# A nanobody against a bacterial DUF559 protein

The target was a bacterial protein containing a DUF559 domain. The site lay where its C-terminal helix and tail met a loop and a short helical segment from earlier in the chain.

Target sequence: MANEDEISRQTREMLIENARRMRKTPTAAEALLWELLRAKQLMGFKFRRQHIIRTFIVDFYCPACKLVVEIDGPIHKRQMDYDREREANLCAMGYQILRFSNQAVINDIGDVISKISSALFKIWVAKIS

The binder was a 118-residue nanobody, numbered sequentially rather than by an antibody scheme.

Starting sequence: QVQLQESGGGLVQAGGSLRLSCAASAANFSSYGMGWYRQAPGKERAAAAAAVFGDYTEAADSVKGRFTISRDNAKNTVYLQMNSLKPEDTAVYYCAARRPDNLDLAYWGQGTQVTVSS

Predicted complex (target, then binder):
């Protein structure tokens, strides 16, 4: 059987492969939002897409702010429980998470961008010292 | 390196107005978030009284509706319009700049005194 280093390495390799595949095959909502986040065009902040945090792949991530942005699609009940546990783990690690429906991104992208920008700004303001 | 110089402070009667300016010597001024911070006598520097980053602005609840921050990227300048001033607004006002790629590093001006008399 594989030792802990082998199992951990195999899990990491699978996460990397999955992240690469997801970047190449974005949903319509993911593609639309990425076009507005990429190249530091939102307030000069860098975002990454399909980024690995520990054992999770997150849709969009701003390293400077530890801000995760997620687009929720339709999911089965089992996947809803996984998503709640995942969000709780990310919050426990100190990440802030914004979640939007596919419909919000597709139909109300201006509001989505406004909410992301407001979150970035509030984090920036909180860095007083 | 960013150098910031505040101006426009002074003595004003309660209810009056002042406009502070902060001139920046910075490459890529538009890439910085800018804020006005204040330090009242005998106190530590408070959270931002007002801040601007890109097109987004915010003012602290204690000054909301009275203070308005703005910026002119062509002139490398940020402004603080202060109306309906109260004695509790008396403080040294500092301009600060932060980049989005390093939120732990801020550049500060030398400060300008605002004194609001009864």
């Amino acid at each position: 059987m594989a030792n802990e280093d082998e199992i951990s390495r195999q899990t990491r390799e699978m996460l990397i492969e999955n992240a690469r595949r997801m970047r190449k095959t974005p949903t319509a909502a993911e593609a639309l939002l990425w076009e507005l986040l990429r190249a530091k065009q939102l307030m000069g902040f860098k975002f990454r897409r399909q980024h690995i945090i520990r054992t999770f792949i997150v849709d969009f991530y701003c390293p400077a702010c530890k801000l995760v942005v997620e687009i929720d699609g339709p999911i089965h009940k089992r996947q809803m429980d996984y998503d709640r546990e995942r969000e709780a783990n990310l919050c426990a690690m100190g990440y802030q998470i914004l979640r939007f429906s596919n419909q919000a991104v597709i139909n109300d992208i201006g509001d989505v961008i406004s909410k992301i920008s407001s979150a970035l700004f509030k984090i920036w303001v909180a860095k007083i010292s | 390196q960013v150098q910031l110089q505040e101006s426009g402070g002074g003595l004003v009667q309660a209810g009056g107005s002042l406009r502070l300016s902060c001139a920046a010597s910075a490459a890529n001024f538009s890439s910085y978030g800018m804020g006005w911070y204040r330090q009242a006598p005998g106190k530590e520097r408070a959270a931002a009284a007002a801040a601007v980053f890109g097109d987004y602005t915010e003012a602290a609840d204690s000054v909301k509706g009275r203070f308005t921050i703005s910026r002119d990227n062509a002139k490398n300048t940020v402004y603080l319009q202060m109306n309906s001033l109260k004695p509790e607004d008396t403080a040294v006002y500092y301009c600060a700049a932060r980049r989005p790629d390093n939120l732990d590093l801020a550049y500060w001006g030398q400060g300008t005194q605002v004194t609001v008399s009864s």

All structures and binding effects described here were computed, and none was measured in a laboratory. Each mutant was made from, and compared with, the best design so far, called the incumbent. Substitutions always refer to the nanobody.

## CDR2 and CDR3 around the target's Trp124

The first mutant was Ala51→Met/Asp104→Trp. In CDR2, Ala51 had rested against the target's Phe121 and Trp124, while Asp104 in CDR3 had formed a salt bridge with its Lys127. The calculation disfavored the pair and gave no reliable pose. Crowding at position 51 or loss of the charge pair could have been responsible.

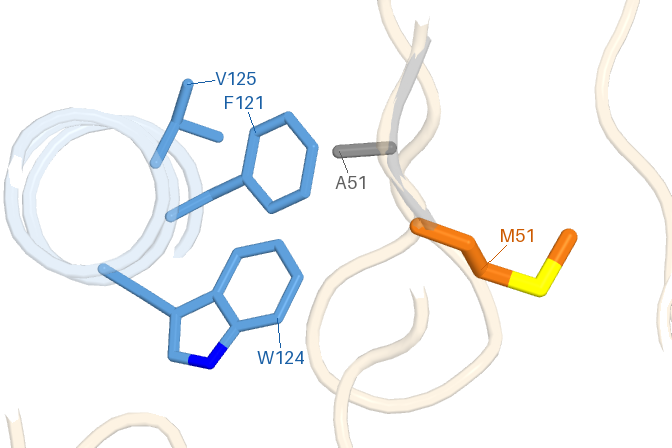
Ala51→Met laid onto the earlier pose by the target's Phe121, Trp124 and Val125, with the old side chain gray, the new orange and target residues blue. Each close-up shows one of several predicted models, with close polar atoms joined by dashes; the text goes by what most predictions agree on, which may be fewer bonds.

In Glu58→Ile/Leu103→Ile, the glutamate had touched the target's Phe121, and the leucine its Phe45, Trp124 and Lys127. Computed binding was essentially unchanged. Ile58 still met Phe121, and Ile103 exchanged Phe45 for Ala64, suggesting that similar nonpolar contacts sufficed.

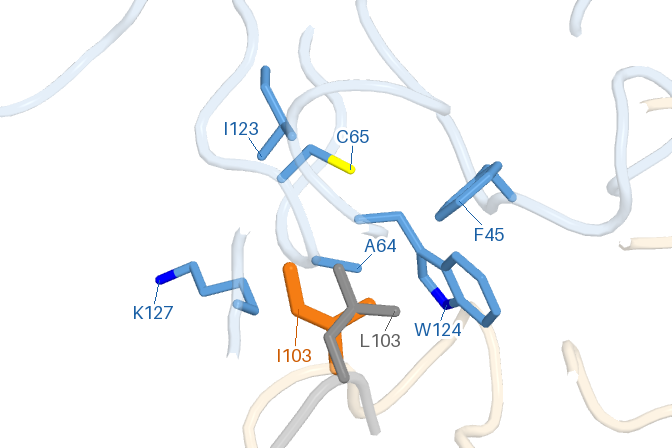
Leu103→Ile among the target's Phe45, Ala64, Trp124 and Lys127.

Gly35→Glu/Ala51→His/Tyr56→Asp altered a glycine that grazed the target's Trp124, the alanine beside its Phe121 and Trp124, and a tyrosine lying on its Met43, Ser117 and Phe121. This was a poorer predicted binder, with no dependable placement. Polar and charged groups probably suited this largely hydrophobic surface badly.

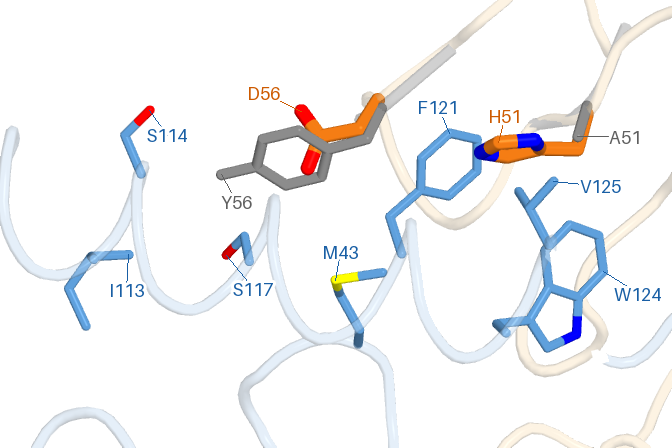
Tyr56→Asp and Ala51→His laid onto the earlier pose near the target's Met43, Ser117, Phe121 and Trp124.

## The target's tail and the Met43–Phe45 loop

Arg98→Tyr/Asp104→Glu changed both the Lys127 salt-bridge partner and an arginine that lay against the target's Trp124 and Lys127, hydrogen-bonding to the backbone of Lys127 and Ile128. Computed binding went down, and the pose became uncertain. Glutamate kept the negative charge, but tyrosine may have been unable to reproduce arginine's backbone bonds.

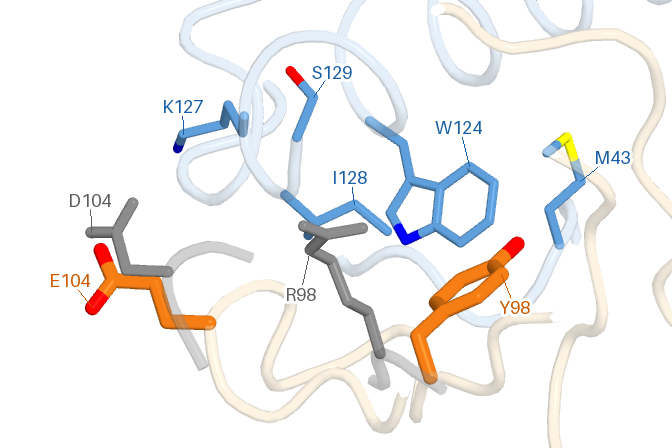
Arg98→Tyr and Asp104→Glu beside the target's Trp124, Lys127 and Ile128.

Phe53→Tyr/Arg98→Glu/Asp104→Glu varied those positions again, along with a phenylalanine nestled among the target's Met43, Phe45 and Trp124. The result was a predicted loss without a trustworthy pose. Glutamate cannot donate hydrogen bonds to backbone carbonyls as arginine can, although a buried tyrosine hydroxyl might also have been costly.

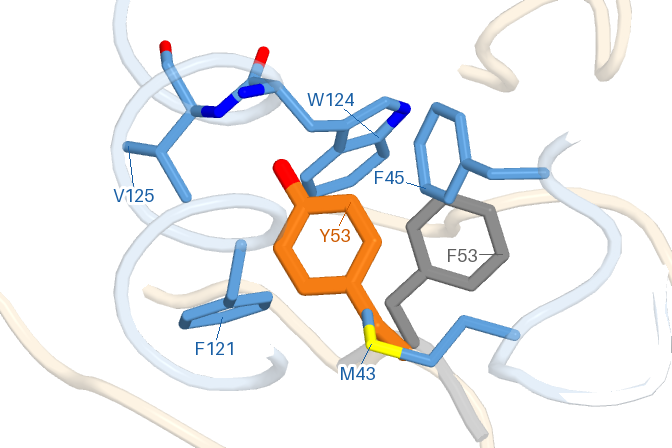
Phe53→Tyr laid onto the earlier pose among the target's Met43, Phe45 and Trp124.

Before Gly35→Asp/Pro100→Tyr, the glycine had just brushed the target's Trp124, and the proline had sat on its Gly44 and Phe45. The substitutions were predicted to weaken binding, leaving the orientation unresolved. Either larger side chain may have lacked room.

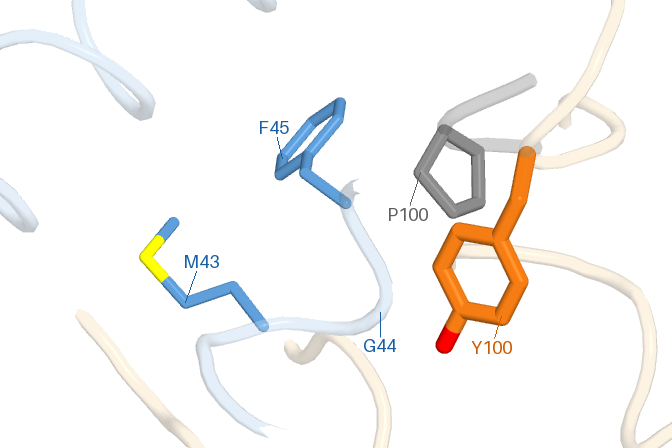
Pro100→Tyr beside the target's Met43, Gly44 and Phe45.

Gly35→Asp/Phe53→Leu combined the same aspartate with replacement of the ring touching the target's Met43, Phe45 and Trp124. It was disfavored by the calculation, and no convincing complex emerged. An acid near Trp124 was a recurring suspect, but leucine also offered less surface to the aromatic cluster.

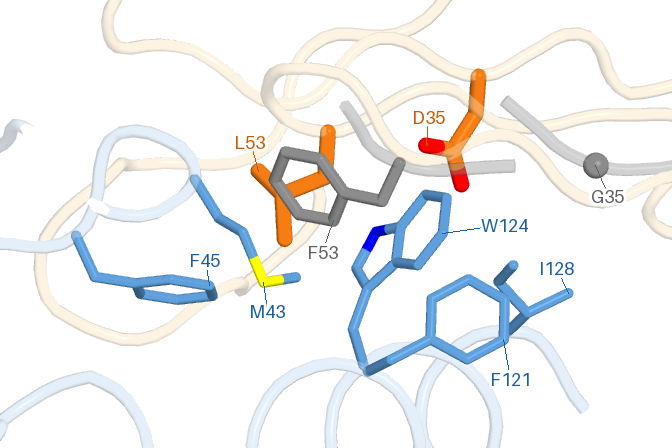
Phe53→Leu and Gly35→Asp near the target's Met43, Phe45 and Trp124.

## CDR3 and the target's Ala64–Cys65 patch

In Asn28→Thr/Ser30→Arg/Leu103→Phe, the CDR1 residues had made no lasting target contact, whereas Leu103 had touched the target's Phe45, Trp124 and Lys127. Computed binding went up, and this mutant became the incumbent. Phe103 kept those neighbors and reached Ala64 and Cys65, while Thr28 and Arg30 remained unengaged. The nanobody's Glu58 gained a hydrogen bond to the target's Ser118, and its Asp104 lost the salt bridge. Broader nonpolar coverage may have helped, though indirect CDR1 effects could not be excluded.

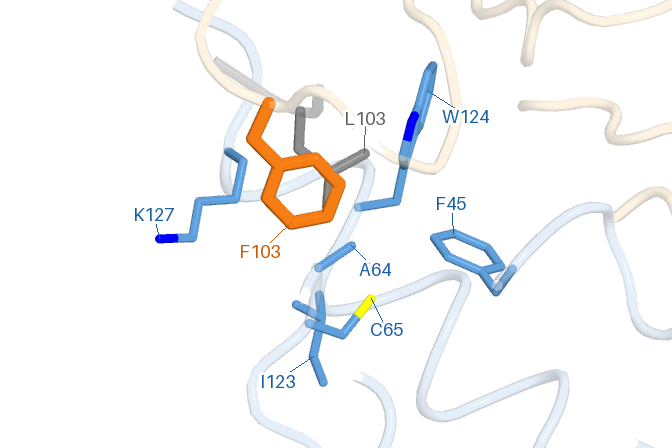
Leu103→Phe among the target's Phe45, Ala64, Cys65, Trp124 and Lys127.

Ala59→Val/Asp101→Asn replaced an alanine at the fringe of the target's Phe121 and an aspartate paired with its Lys40. The mutant was a poorer predicted binder. Val59 made no persistent contact. Asn101 hydrogen-bonded to the target's Gly44 and Lys46 backbone and leaned on Phe45 and Lys46, which perhaps did not repay the lost salt bridge.

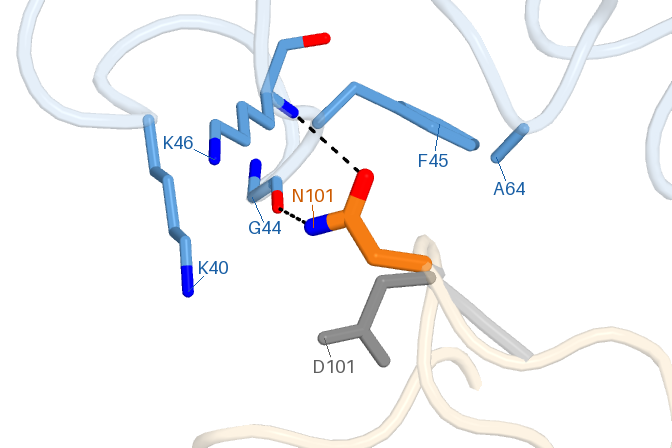
Asp101→Asn near the target's Lys40, Gly44, Phe45 and Lys46.

Arg98→Ile/Pro100→Asn/Phe103→Pro replaced the arginine now bonded to the target's Trp124 and Lys127 backbone, the proline on its Gly44 and Phe45, and the ring spanning Phe45, Ala64, Cys65, Trp124 and Lys127. A large predicted loss followed, with no reliable pose. Isoleucine's side chain cannot hydrogen-bond, and proline at 103 may have distorted CDR3.

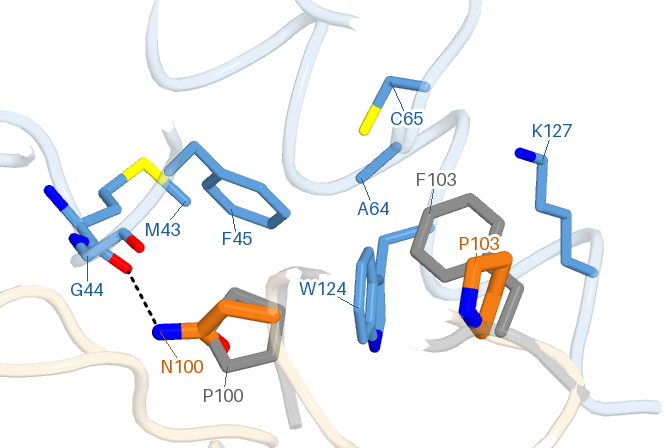
Phe103→Pro and Pro100→Asn near the target's Gly44, Phe45, Ala64 and Trp124.

Glu58→Phe/Phe103→Val exchanged that same ring and the glutamate touching the target's Ser118 and Phe121. Computed binding stayed about level, and the incumbent was retained. The pose shifted, with Phe58 meeting the target's Phe121 and Val125, and Val103 only Lys127. The nanobody's Ala48 and Ala51 lost packing, while Tyr37 and Tyr56 found hydrogen bonds to target backbone, so the changes may have balanced.

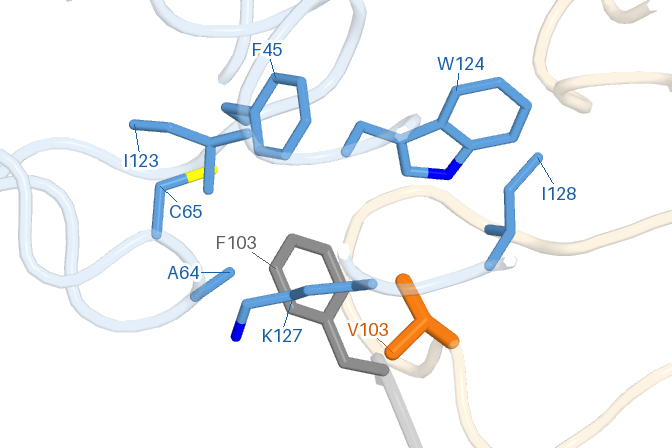
Phe103→Val near the target's Phe45, Trp124 and Lys127.

Pro100→Asn/Phe103→Leu replaced the proline on the target's Gly44 and Phe45 and returned the broadly contacting Phe103 to leucine. It brought a large predicted gain and became the incumbent. Asn100 preserved the packing and hydrogen-bonded to the backbone of the target's Met43 and Gly44, while Leu103 touched only Trp124 and Lys127. The nanobody's Tyr37 reached Trp124, Phe53 reached Phe121, and the Asp104 salt bridge returned. A small amide plausibly suited the exposed backbone, although its effect was not isolated and it had not rescued the mutant carrying Ile98 and Pro103.

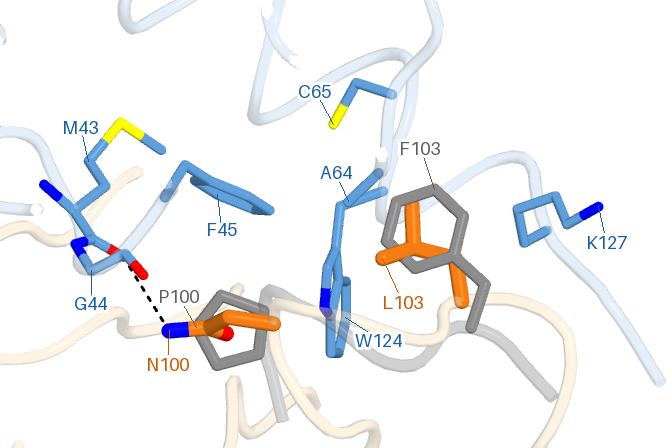
Phe103→Leu and Pro100→Asn near the target's Met43, Gly44, Trp124 and Lys127.

## Both flanks of the target's C-terminal helix

In Tyr56→Met/Ala59→Pro, the tyrosine had covered the target's Met43 and Ser117, and the alanine had skimmed its Phe121. Computed binding went down sharply, and no pose was credible. Methionine lacked the flat ring, and proline could have strained the neighboring backbone.

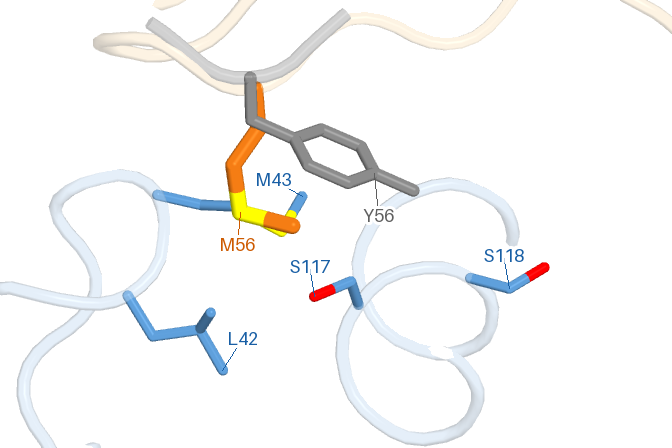
Tyr56→Met laid onto the earlier pose by the target's Met43 and Ser117.

Leu103→Ile/Leu105→Thr changed one leucine that touched the target's Trp124 and Lys127 and another with no consistent contact. The calculation favored this mutant, making it the incumbent. Ile103 added the target's Ala64 and Cys65, and Thr105 stayed clear. Its branching may have fitted the patch better, but Ile103 had earlier given no net gain alongside Ile58, so context or Thr105 could have mattered.

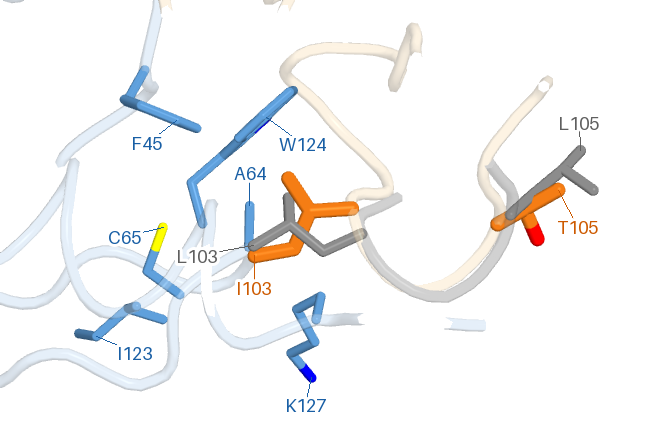
Leu103→Ile and Leu105→Thr with the target's Ala64, Cys65, Trp124 and Lys127.

Tyr56→Asn/Glu58→Asp shortened the residue covering the target's Met43 and Ser117 and the one touching its Phe121 and hydrogen-bonding to Ser118. The pair was predicted to weaken binding greatly, and the nanobody could not be placed reliably. Both side chains may have fallen short of their partners.

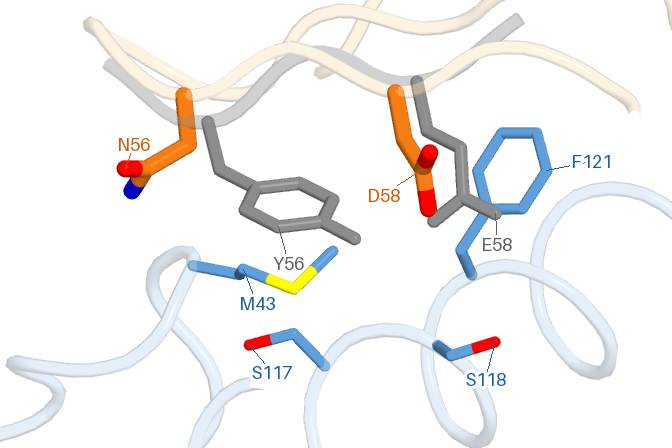
Tyr56→Asn and Glu58→Asp near the target's Met43, Ser117, Ser118 and Phe121.

Met34→Phe/Asp104→Tyr replaced a methionine in glancing contact with the target's Trp124 and the aspartate paired with its Lys127. This was a far poorer predicted binder. Phe34 remained marginal, Tyr104 merely rested on Lys127, and the nanobody's Glu58 lost its bond to Ser118. These polar losses probably contributed, though an earlier incumbent had managed without the salt bridge, and Phe34 might have disturbed the nanobody's core.

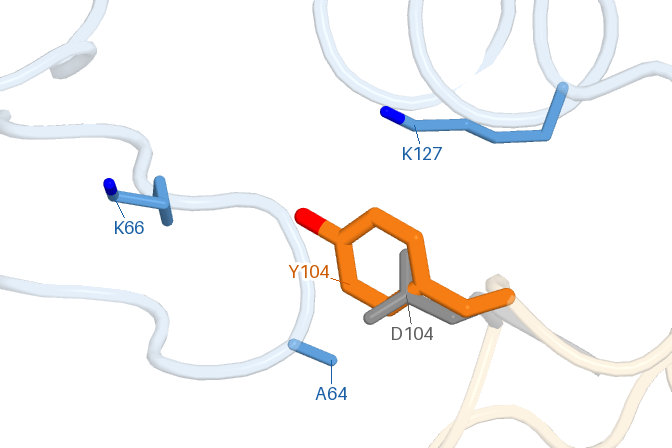
Asp104→Tyr near the target's Ala64, Lys66 and Lys127.

## What the target wants from a binder

The best design carried Asn28→Thr/Ser30→Arg/Pro100→Asn/Leu103→Ile/Leu105→Thr. It was a far better predicted binder than the start, with a confidently modelled interface.

Final sequence: QVQLQESGGGLVQAGGSLRLSCAASAATFRSYGMGWYRQAPGKERAAAAAAVFGDYTEAADSVKGRFTISRDNAKNTVYLQMNSLKPEDTAVYYCAARRNDNIDTAYWGQGTQVTVSS

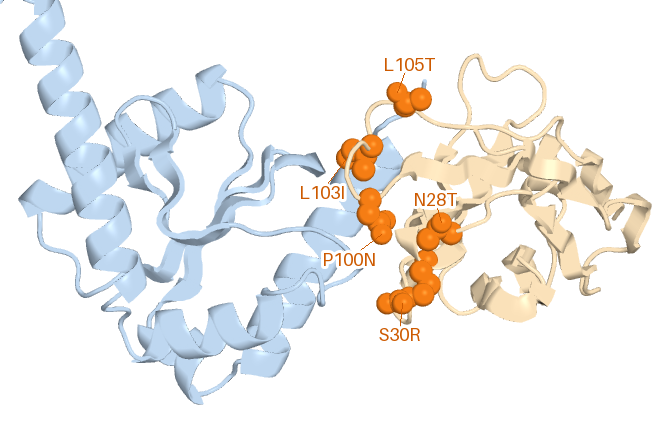
The final complex, with the target pale blue, the nanobody pale orange and side chains differing from the start as orange spheres.

The predictions favored a nonpolar face over the target's Met43, Phe45, Phe121, Trp124 and Val125. The nanobody supplied it through aromatic Tyr37, Phe53 and Tyr56 and small Ala48 and Ala51, with Tyr37 also bonding to Val125's backbone. Position 103 accepted several hydrophobic side chains, with isoleucine finally reaching the target's Ala64 and Cys65.

Around that face, the favored nanobody residues were Arg98 against the Trp124 and Lys127 backbone, Asp104 paired with Lys127, and a compact asparagine at 100, which in the final model retained only packing on Gly44. Glu58 bonded to the target's Ser118, though mutants with hydrophobic residues there broke even.

The calculations argued against acids at 35, bulk at 51, proline at 59 or 103, and replacing Phe53, Tyr56, Arg98, Asp101 or Asp104. Because every substitution was tested in company, these warnings applied more firmly to the combinations than to any single residue.